Side-chain substitutions in a minibinder against a Herbaspirillum hydroxylase

The target is a hydroxylase from Herbaspirillum, or possibly one domain of it: MAAITDVSAPFPYDGPHALQGPIQQALTRVIDPELALSIVDVGLIYSVRVADGVAHVELTMTSPACPLSEVVLDDARTEMRKVLPAGHGLDIQLVWEPPWEPARMSAKARHLMGW

The starting binder has 94 residues: SREEIAEKLYEMMKDLAEELLAMDLDDPDWEDVAYEFMDVGNLAMMYVDDEELRDEADDLVLEMWPYWNDDDKEAFIEVLKELYAIAKDYYENR

Modelled complex:
């Protein structure tokens, strides 16, 4: 059985192995409304940690001036709730360090944009 | 555009599904192709303009993760066929 970290995981993950795939699926379903790409492929997820019954997600935006950050955060909460075990806490934090940069975009995102 | 992205994703999903279905189950690349199918398939269905189909697809991909983790290739393939049939019907009949 291959761990996702061994198969090019799209973001750092520290937590139960069984939750890694479902969490990746959940966050992938959150679309950046300006780019029309998954926030995972844009490189907006800086980390996920699941410990002591709480999932901690560090998420950024392409710019601090983005007016749609709350839409993205709300969508991420909704999608994460679909895959987290009942009773798990969820803490999604908007972070700005390090600043997002285009190099964080996945090869798939670049392909989809025609690069 | 959103439409161009969706079309590219579906073509990728189709290629991966057909590759996986043609592979020997003991092929050393099977696990990686199956992983990519889940990733691309999940994405392709996010661009579907039908909430019920998106929800159905989400449930199917969620079902695949345990099969992939446990190396239950036959169960994985049965779910893949169901998801691919839904995607094919949507993308090729519009």
């Amino acid at each position: 059985m291959a761990a996702i970290t061994d198969v090019s995981a799209p973001f750092p993950y520290d937590g139960p192995h069984a939750l890694q795939g479902p969490i990746q699926q959940a966050l992938t379903r959150v679309i950046d409304p300006e780019l029309a790409l998954s926030i995972v492929d844009v490189g907006l997820i800086y980390s996920v940690r699941v410990a002591d019954g709480v999932a901690h997600v560090e998420l950024t935006m392409t710019s601090p001036a983005c007016p749609l950050s709350e839409v993205v955060l709300d969508d991420a909460r909704t999608e994460m709730r679909k895959v987290l075990p009942a009773g798990h806490g969820l803490d999604i934090q908007l972070v700005w360090e390090p600043p997002w940069e285009p190099a964080r975009m996945s090869a798939k995102a670049r392909h989809l944009m025609g690069w | 555009s959103r439409e161009e992205i969706a079309e590219k994703l579906y073509e990728m999903m189709k290629d991966l599904a057909e590759e996986l279905l043609a592979m020997d189950l003991d092929d050393p690349d099977w696990e990686d192709v199956a992983y990519e199918f889940m990733d691309v398939g999940n994405l392709a269905m996010m661009y579907v303009d039908d909430e019920e189909l998106r929800d159905e697809a989400d449930d199917l991909v969620l079902e695949m993760w345990p099969y992939w983790n446990d190396d239950d290739k036959e169960a994985f393939i049965e779910v893949l066929k169901e998801l691919y049939a839904i995607a094919k019907d949507y993308y090729e009949n519009r």

The site includes a target helix bearing Q24, Q25, T28 and R29, a loop through A36 and S38, nearby D41, and another helical stretch bearing K108 and L112. All structures here are computed, and each effect on binding is a judgment from how a prediction model rates the interface, with nothing measured.

Each variant is made from the template, meaning the best design so far, and compared with it. Residues belong to the binder unless marked as the target's.

Y47→H replaces a helix 2 tyrosine that hydrogen bonds to the backbone of target A36. The variant scores below the template. Histidine makes no lasting contact, probably because it is too short to reach the loop as the tyrosine hydroxyl does.

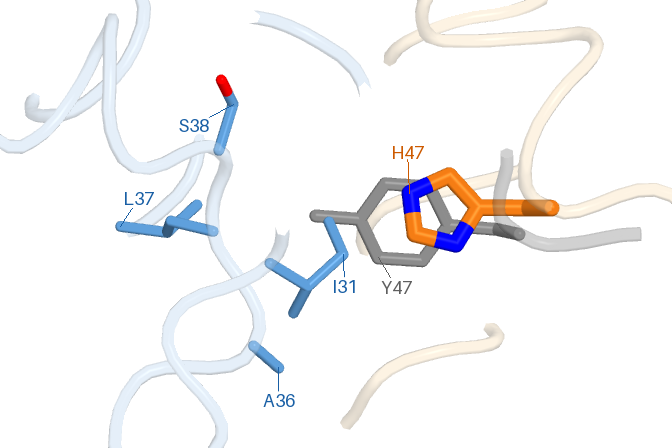
Y47→H, with the old side chain in gray, the new one in orange, and target I31, A36, L37 and S38 in blue. The close-ups each come from a single predicted structure, whose polar contacts are dashed; some don't hold up in repeat predictions, and the text doesn't count them.

Y35→H, also in helix 2, changes a residue that lies against target I4 and Q24 and hydrogen bonds to the latter. Predicted affinity decreases. Histidine only grazes target S8 and Q24, suggesting that the smaller ring cannot supply the same packing and polar reach.

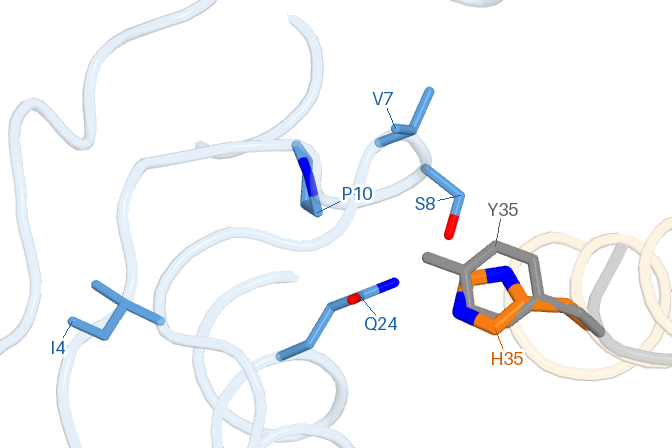
Y35→H beside target I4, V7, S8 and Q24.

N42→D and M46→W come together in helix 2. N42 rests on target Q25 and hydrogen bonds to its backbone, while M46 leans on target R29. The pair scores far below the template. The binder can no longer be placed reliably, so there are no contacts to show which substitution is responsible.

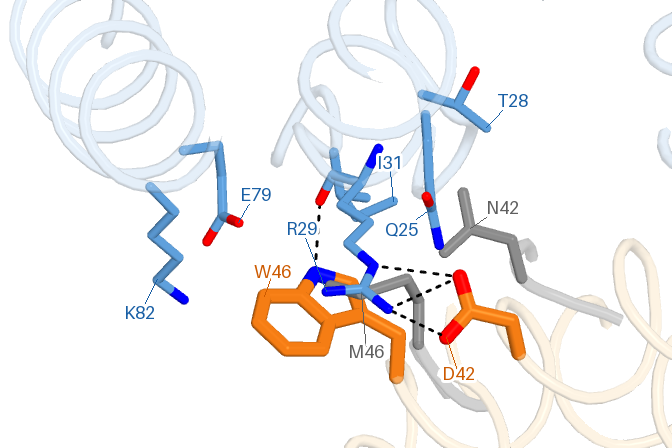
N42→D and M46→W with target Q25, T28, R29 and I31.

L9→K puts a charge where helix 1 meets target L112, and Y35→M removes the ring that contacts target I4 and Q24. Predicted affinity decreases sharply, and no dependable binding arrangement emerges. Lysine may suit the nonpolar contact poorly, and methionine lacks the tyrosine hydroxyl, but their effects cannot be separated.

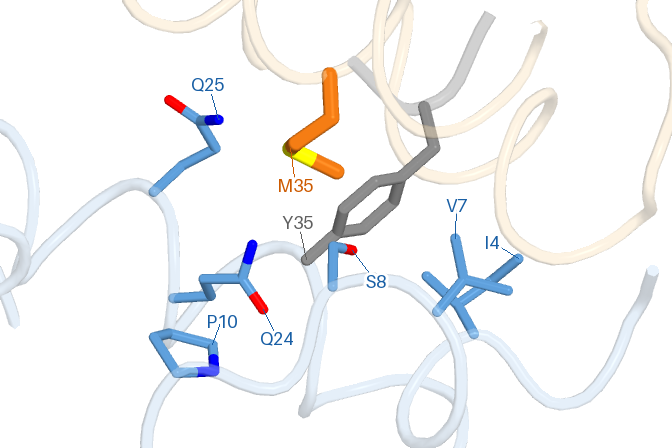
Y35→M with target I4, V7, Q24 and Q25.

K8→A and V61→A trim side chains that touch target L112 from helix 1 and target Q25 from helix 3, respectively. This variant scores below the template. Both alanines only brush their partners. The lost packing seems to outweigh new contacts of I5 with target L37 and W65 with target Q25.

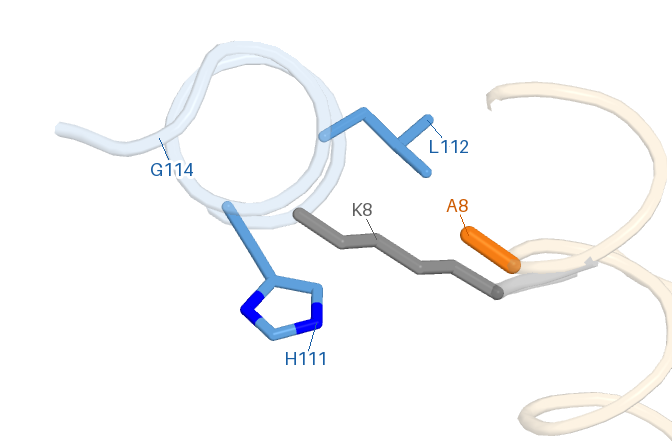
K8→A near target H111, L112 and G114.

M12→N and L62→Q make two nonpolar positions polar. M12 in helix 1 lies along target K108, while L62 in helix 3 contacts target P22 and Q25, with a backbone hydrogen bond to the latter. The result is a large decrease in predicted affinity, with the binder's placement uncertain. Amides may be poor replacements for this packing, though either change could dominate.

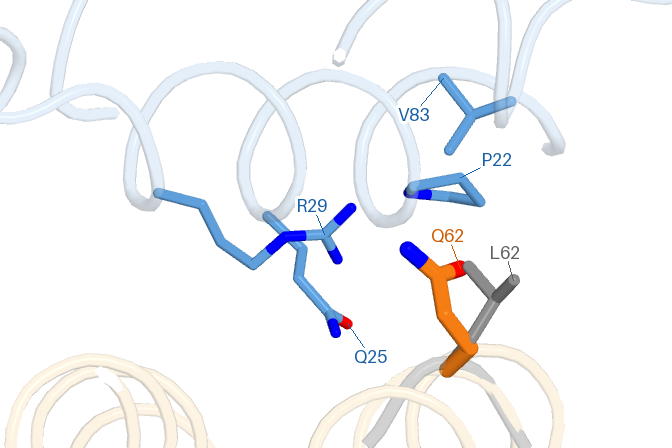
L62→Q with target P22, Q25, R29 and V83.

L43→Q alters a helix 2 leucine that sits against target T28 and K108. Predicted affinity increases, and this becomes the template. Glutamine keeps the contact with target T28, meets target S38 and hydrogen bonds to target D41. An amide plausibly suits this polar spot because it can donate to the carboxylate, which leucine cannot. Elsewhere, K8 gains a hydrogen bond to the backbone of target L112, and contacts around target Q25 rearrange.

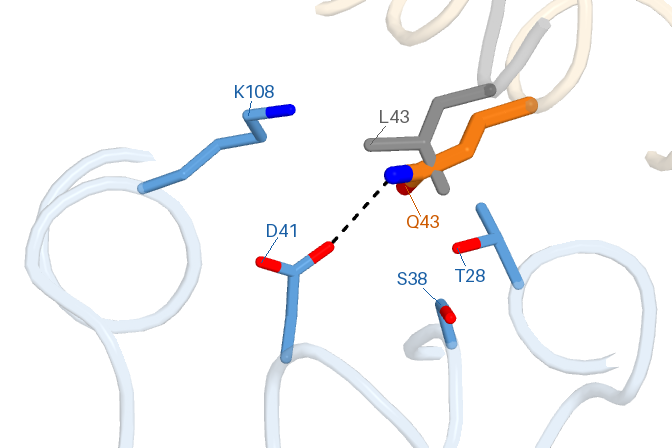
L43→Q among target T28, S38, D41 and K108.

E36→K is paired with N42→D in helix 2. E36 only skims target I4, whereas N42 now hydrogen bonds to target R29 and to both the backbone and side chain of target Q25. The variant scores far below the template. K36 finds no stable partner, and D42 forms a salt bridge with target R29 but loses the backbone bond. Aspartate lacks the amide's hydrogen bond donor, which could explain why both variants containing it fare badly, although neither isolates it.

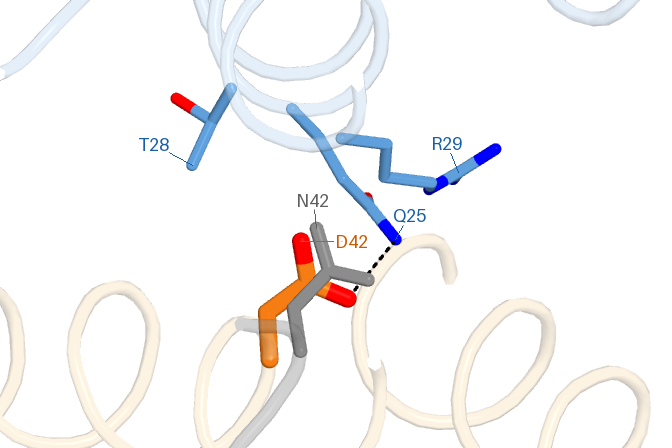
N42→D facing target Q25, T28 and R29.

Q43→W replaces the glutamine that touches target T28 and S38 and bonds to target D41. Predicted affinity decreases steeply. Tryptophan spreads across target T28, L37, S38, D41, K108 and L112, yet the hydrogen bond to target D41 disappears, as do bonds made by K8, Y35 and D39. The bulky ring probably disturbs the surrounding fit, so touching more residues brings no net benefit.

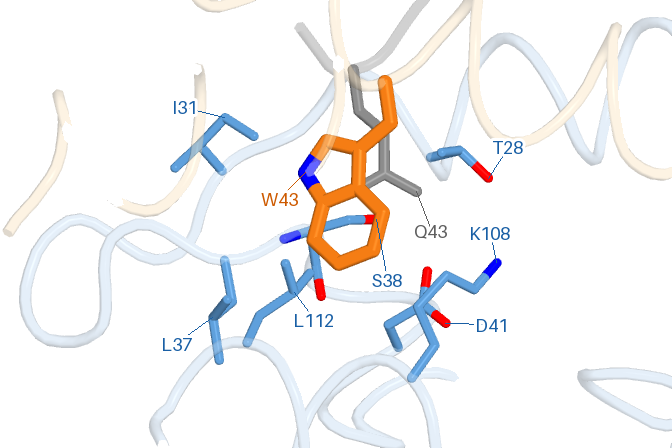
Q43→W amid target T28, L37, S38, D41, K108 and L112.

L62→V shortens a residue that, in this template, only lightly touches target K82 and V83. It scores below the template. Valine has no persistent target contact. So small a contact loss hardly explains the result, and valine's lower preference for helices may contribute.

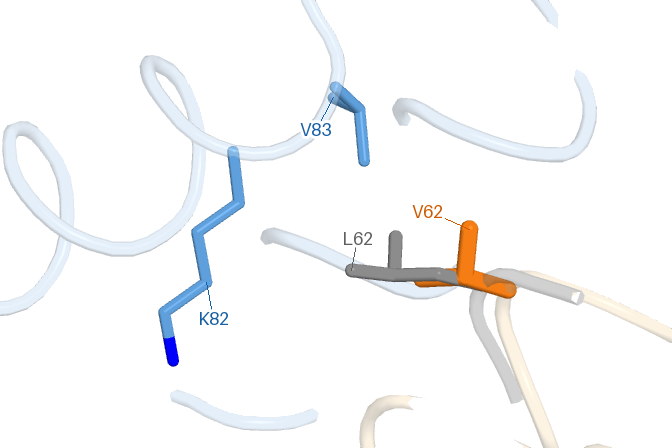
L62→V near target K82 and V83.

Y35→N and M38→T shrink two helix 2 residues. Y35 currently hydrogen bonds to target Q24 and Q25, and M38 just reaches target Q25. Predicted affinity decreases. N35 merely grazes target S8, T38 holds no contact, and D39 and N42 each lose a hydrogen bond to target Q25. This again fits a need for tyrosine's reach at position 35, though M38→T may share the blame.

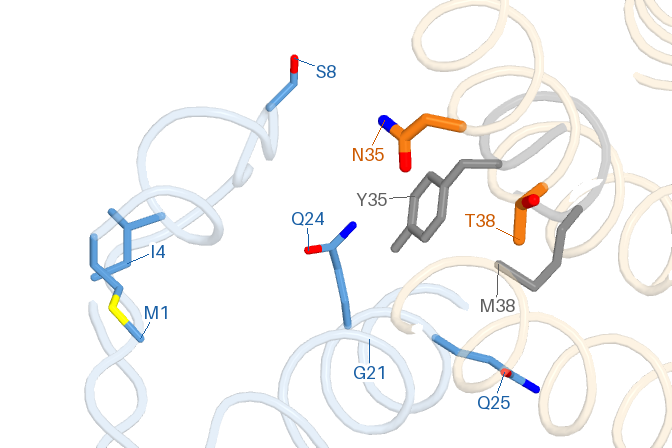
Y35→N and M38→T with target I4, S8, Q24 and Q25.

R2→D reverses the charge of a helix 1 residue resting on target A36, while E31→L replaces a helix 2 residue in marginal contact with target I4. The pair scores above the template, and both are carried forward. D2 only brushes target A36 and L31 has no regular partner, so their own contacts do not explain the gain. The binder may settle differently, since M46 now meets target T28, and N42 and D58 gain contacts with target Q25 as Y35 and D39 lose theirs.

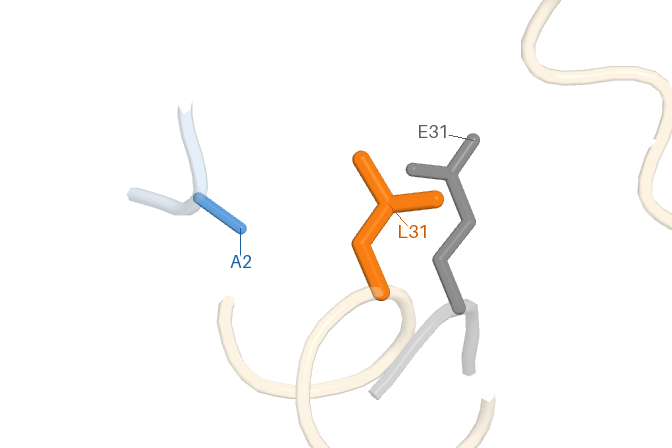
E31→L shown with target A2.

D58→N neutralizes a helix 3 aspartate that hydrogen bonds to target Q25 and forms a salt bridge with target R29, but also sits near the negative target E79. Predicted affinity is essentially unchanged, and the template keeps D58. Asparagine retains the bonds to target Q25 and hydrogen bonds to target R29. Losing an attraction and relieving a repulsion may roughly cancel.

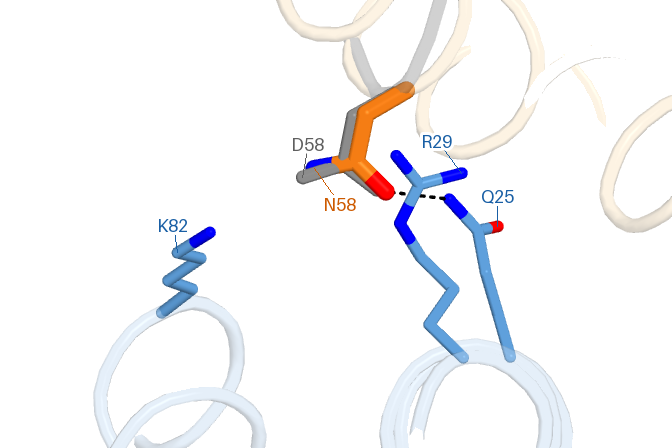
D58→N beside target Q25, R29 and K82.

K8→T is combined with M46→W. K8 lies against target L112 and bonds to its backbone, and M46 fits against target T28, R29 and I31. This variant scores far below the template. Threonine keeps the packing but loses the hydrogen bond, while tryptophan bonds to the backbone of target R29 and gives up target T28. I5 also loses target L37. Long, flexible side chains may suit both positions better, but neither substitution is tested alone.

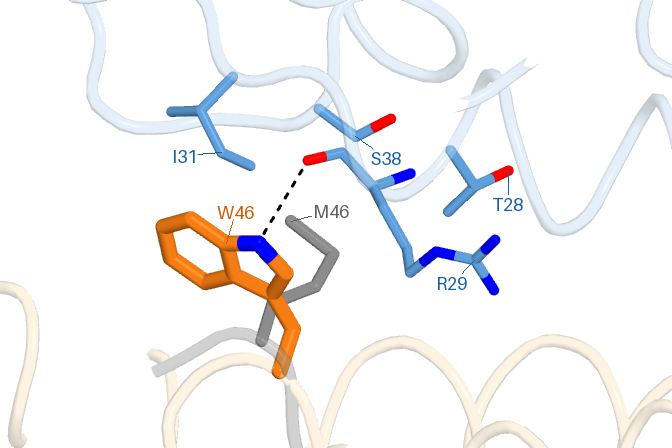
M46→W with target T28, R29, I31 and S38.

E4→K changes a helix 1 residue with no consistent target contact, and W68→Y changes a helix 3 ring that rests on target V7. Predicted affinity increases, so both enter the template. Neither new side chain keeps a target contact, and N69 loses its hydrogen bond to target H17. The contacts do not account for this improvement, and neither substitution can be credited individually.

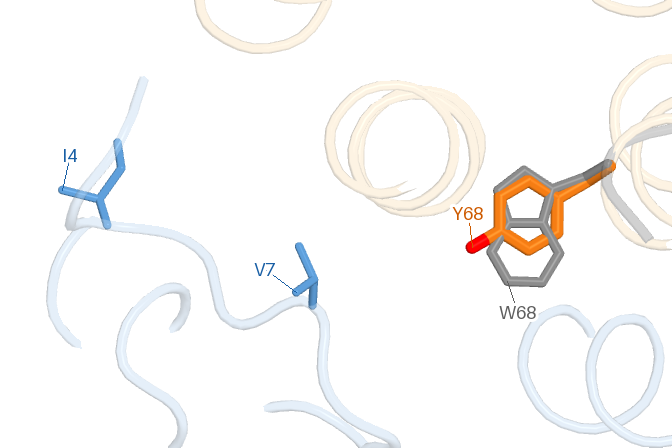
W68→Y near target I4 and V7.

D32→Y puts a ring in helix 2 where aspartate only skims target V7. It scores level with the template and is not kept. Tyrosine settles against target V7 and E36 gains a salt bridge with target K108, but K8 loses its bond to the backbone of target L112, possibly an even trade.

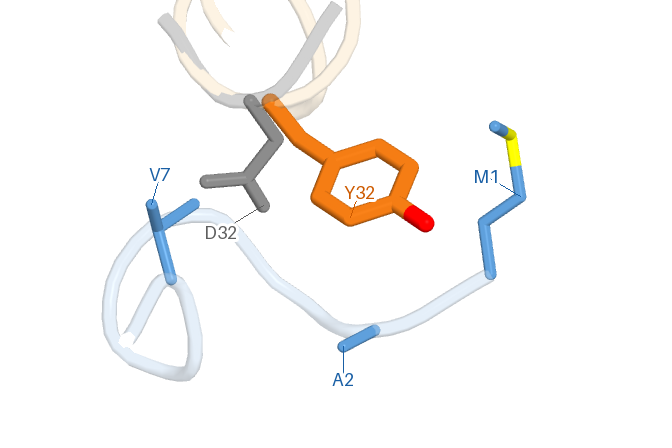
D32→Y with target M1, A2 and V7.

D32→Y is then paired with E56→L in helix 3. The template's D32 lightly touches target V7, and E56 has no regular target partner. Predicted affinity stays about the same, and the template stands. Y32 only grazes target V7 here, and L56 makes no lasting contact. E36 again pairs with target K108, while M46 loses target T28. Both substituted positions appear peripheral.

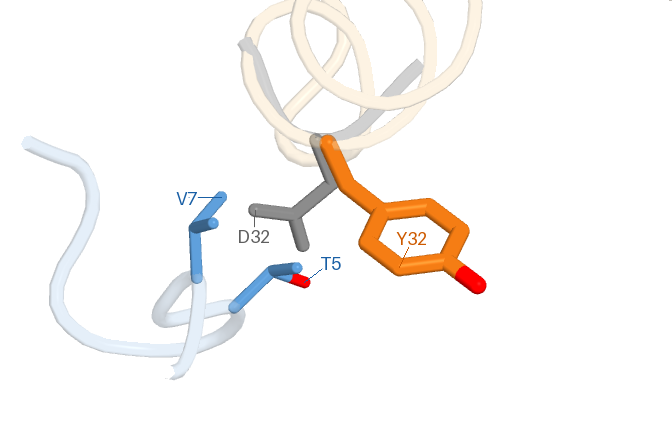
D32→Y beside target T5 and V7.

The best design overall carries R2→D, E4→K, E31→L, L43→Q and W68→Y. It scores far above the starting binder and has a confidently predicted interface.

Its sequence is: SDEKIAEKLYEMMKDLAEELLAMDLDDPDWLDVAYEFMDVGNQAMMYVDDEELRDEADDLVLEMWPYYNDDDKEAFIEVLKELYAIAKDYYENR

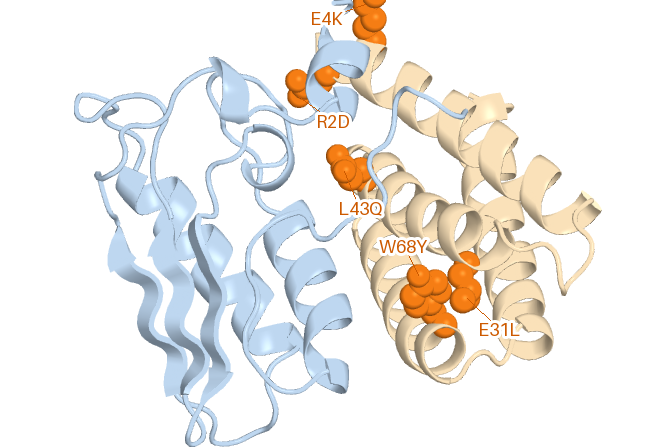
The final complex, with the target pale blue, the binder pale orange and side chains that differ from the start as orange spheres.

The predictions favor a binder whose helix 2 matches the target's polar groups with side chains of the right reach. The clearest case is glutamine at 43, which bonds to target D41 and outscores both leucine and tryptophan. Tyrosine is preferred over histidine at 35, facing target Q24, and at 47, facing the backbone of target A36. Paired substitutions more tentatively support asparagine at 42 for the backbone of target Q25 and methionine at 46 against target T28, R29 and I31.

On one flank of the modelled interface, nonpolar I5, L9 and M12 cover target A36, L37, K108, H111 and L112, while K8 reaches the backbone of target L112. On the other, V61, L62 and W65 pack around target P22 and Q25, and position 58 accepts aspartate or asparagine beside target R29. The predictions argue against shortening the contacting side chains or putting tryptophan at 43. With less certainty, they also disfavor aspartate at 42, tryptophan at 46 and polar replacements at 9, 12 and 62. Substitutions at the rim can raise predicted affinity, but added contacts alone are a poor guide to which ones will.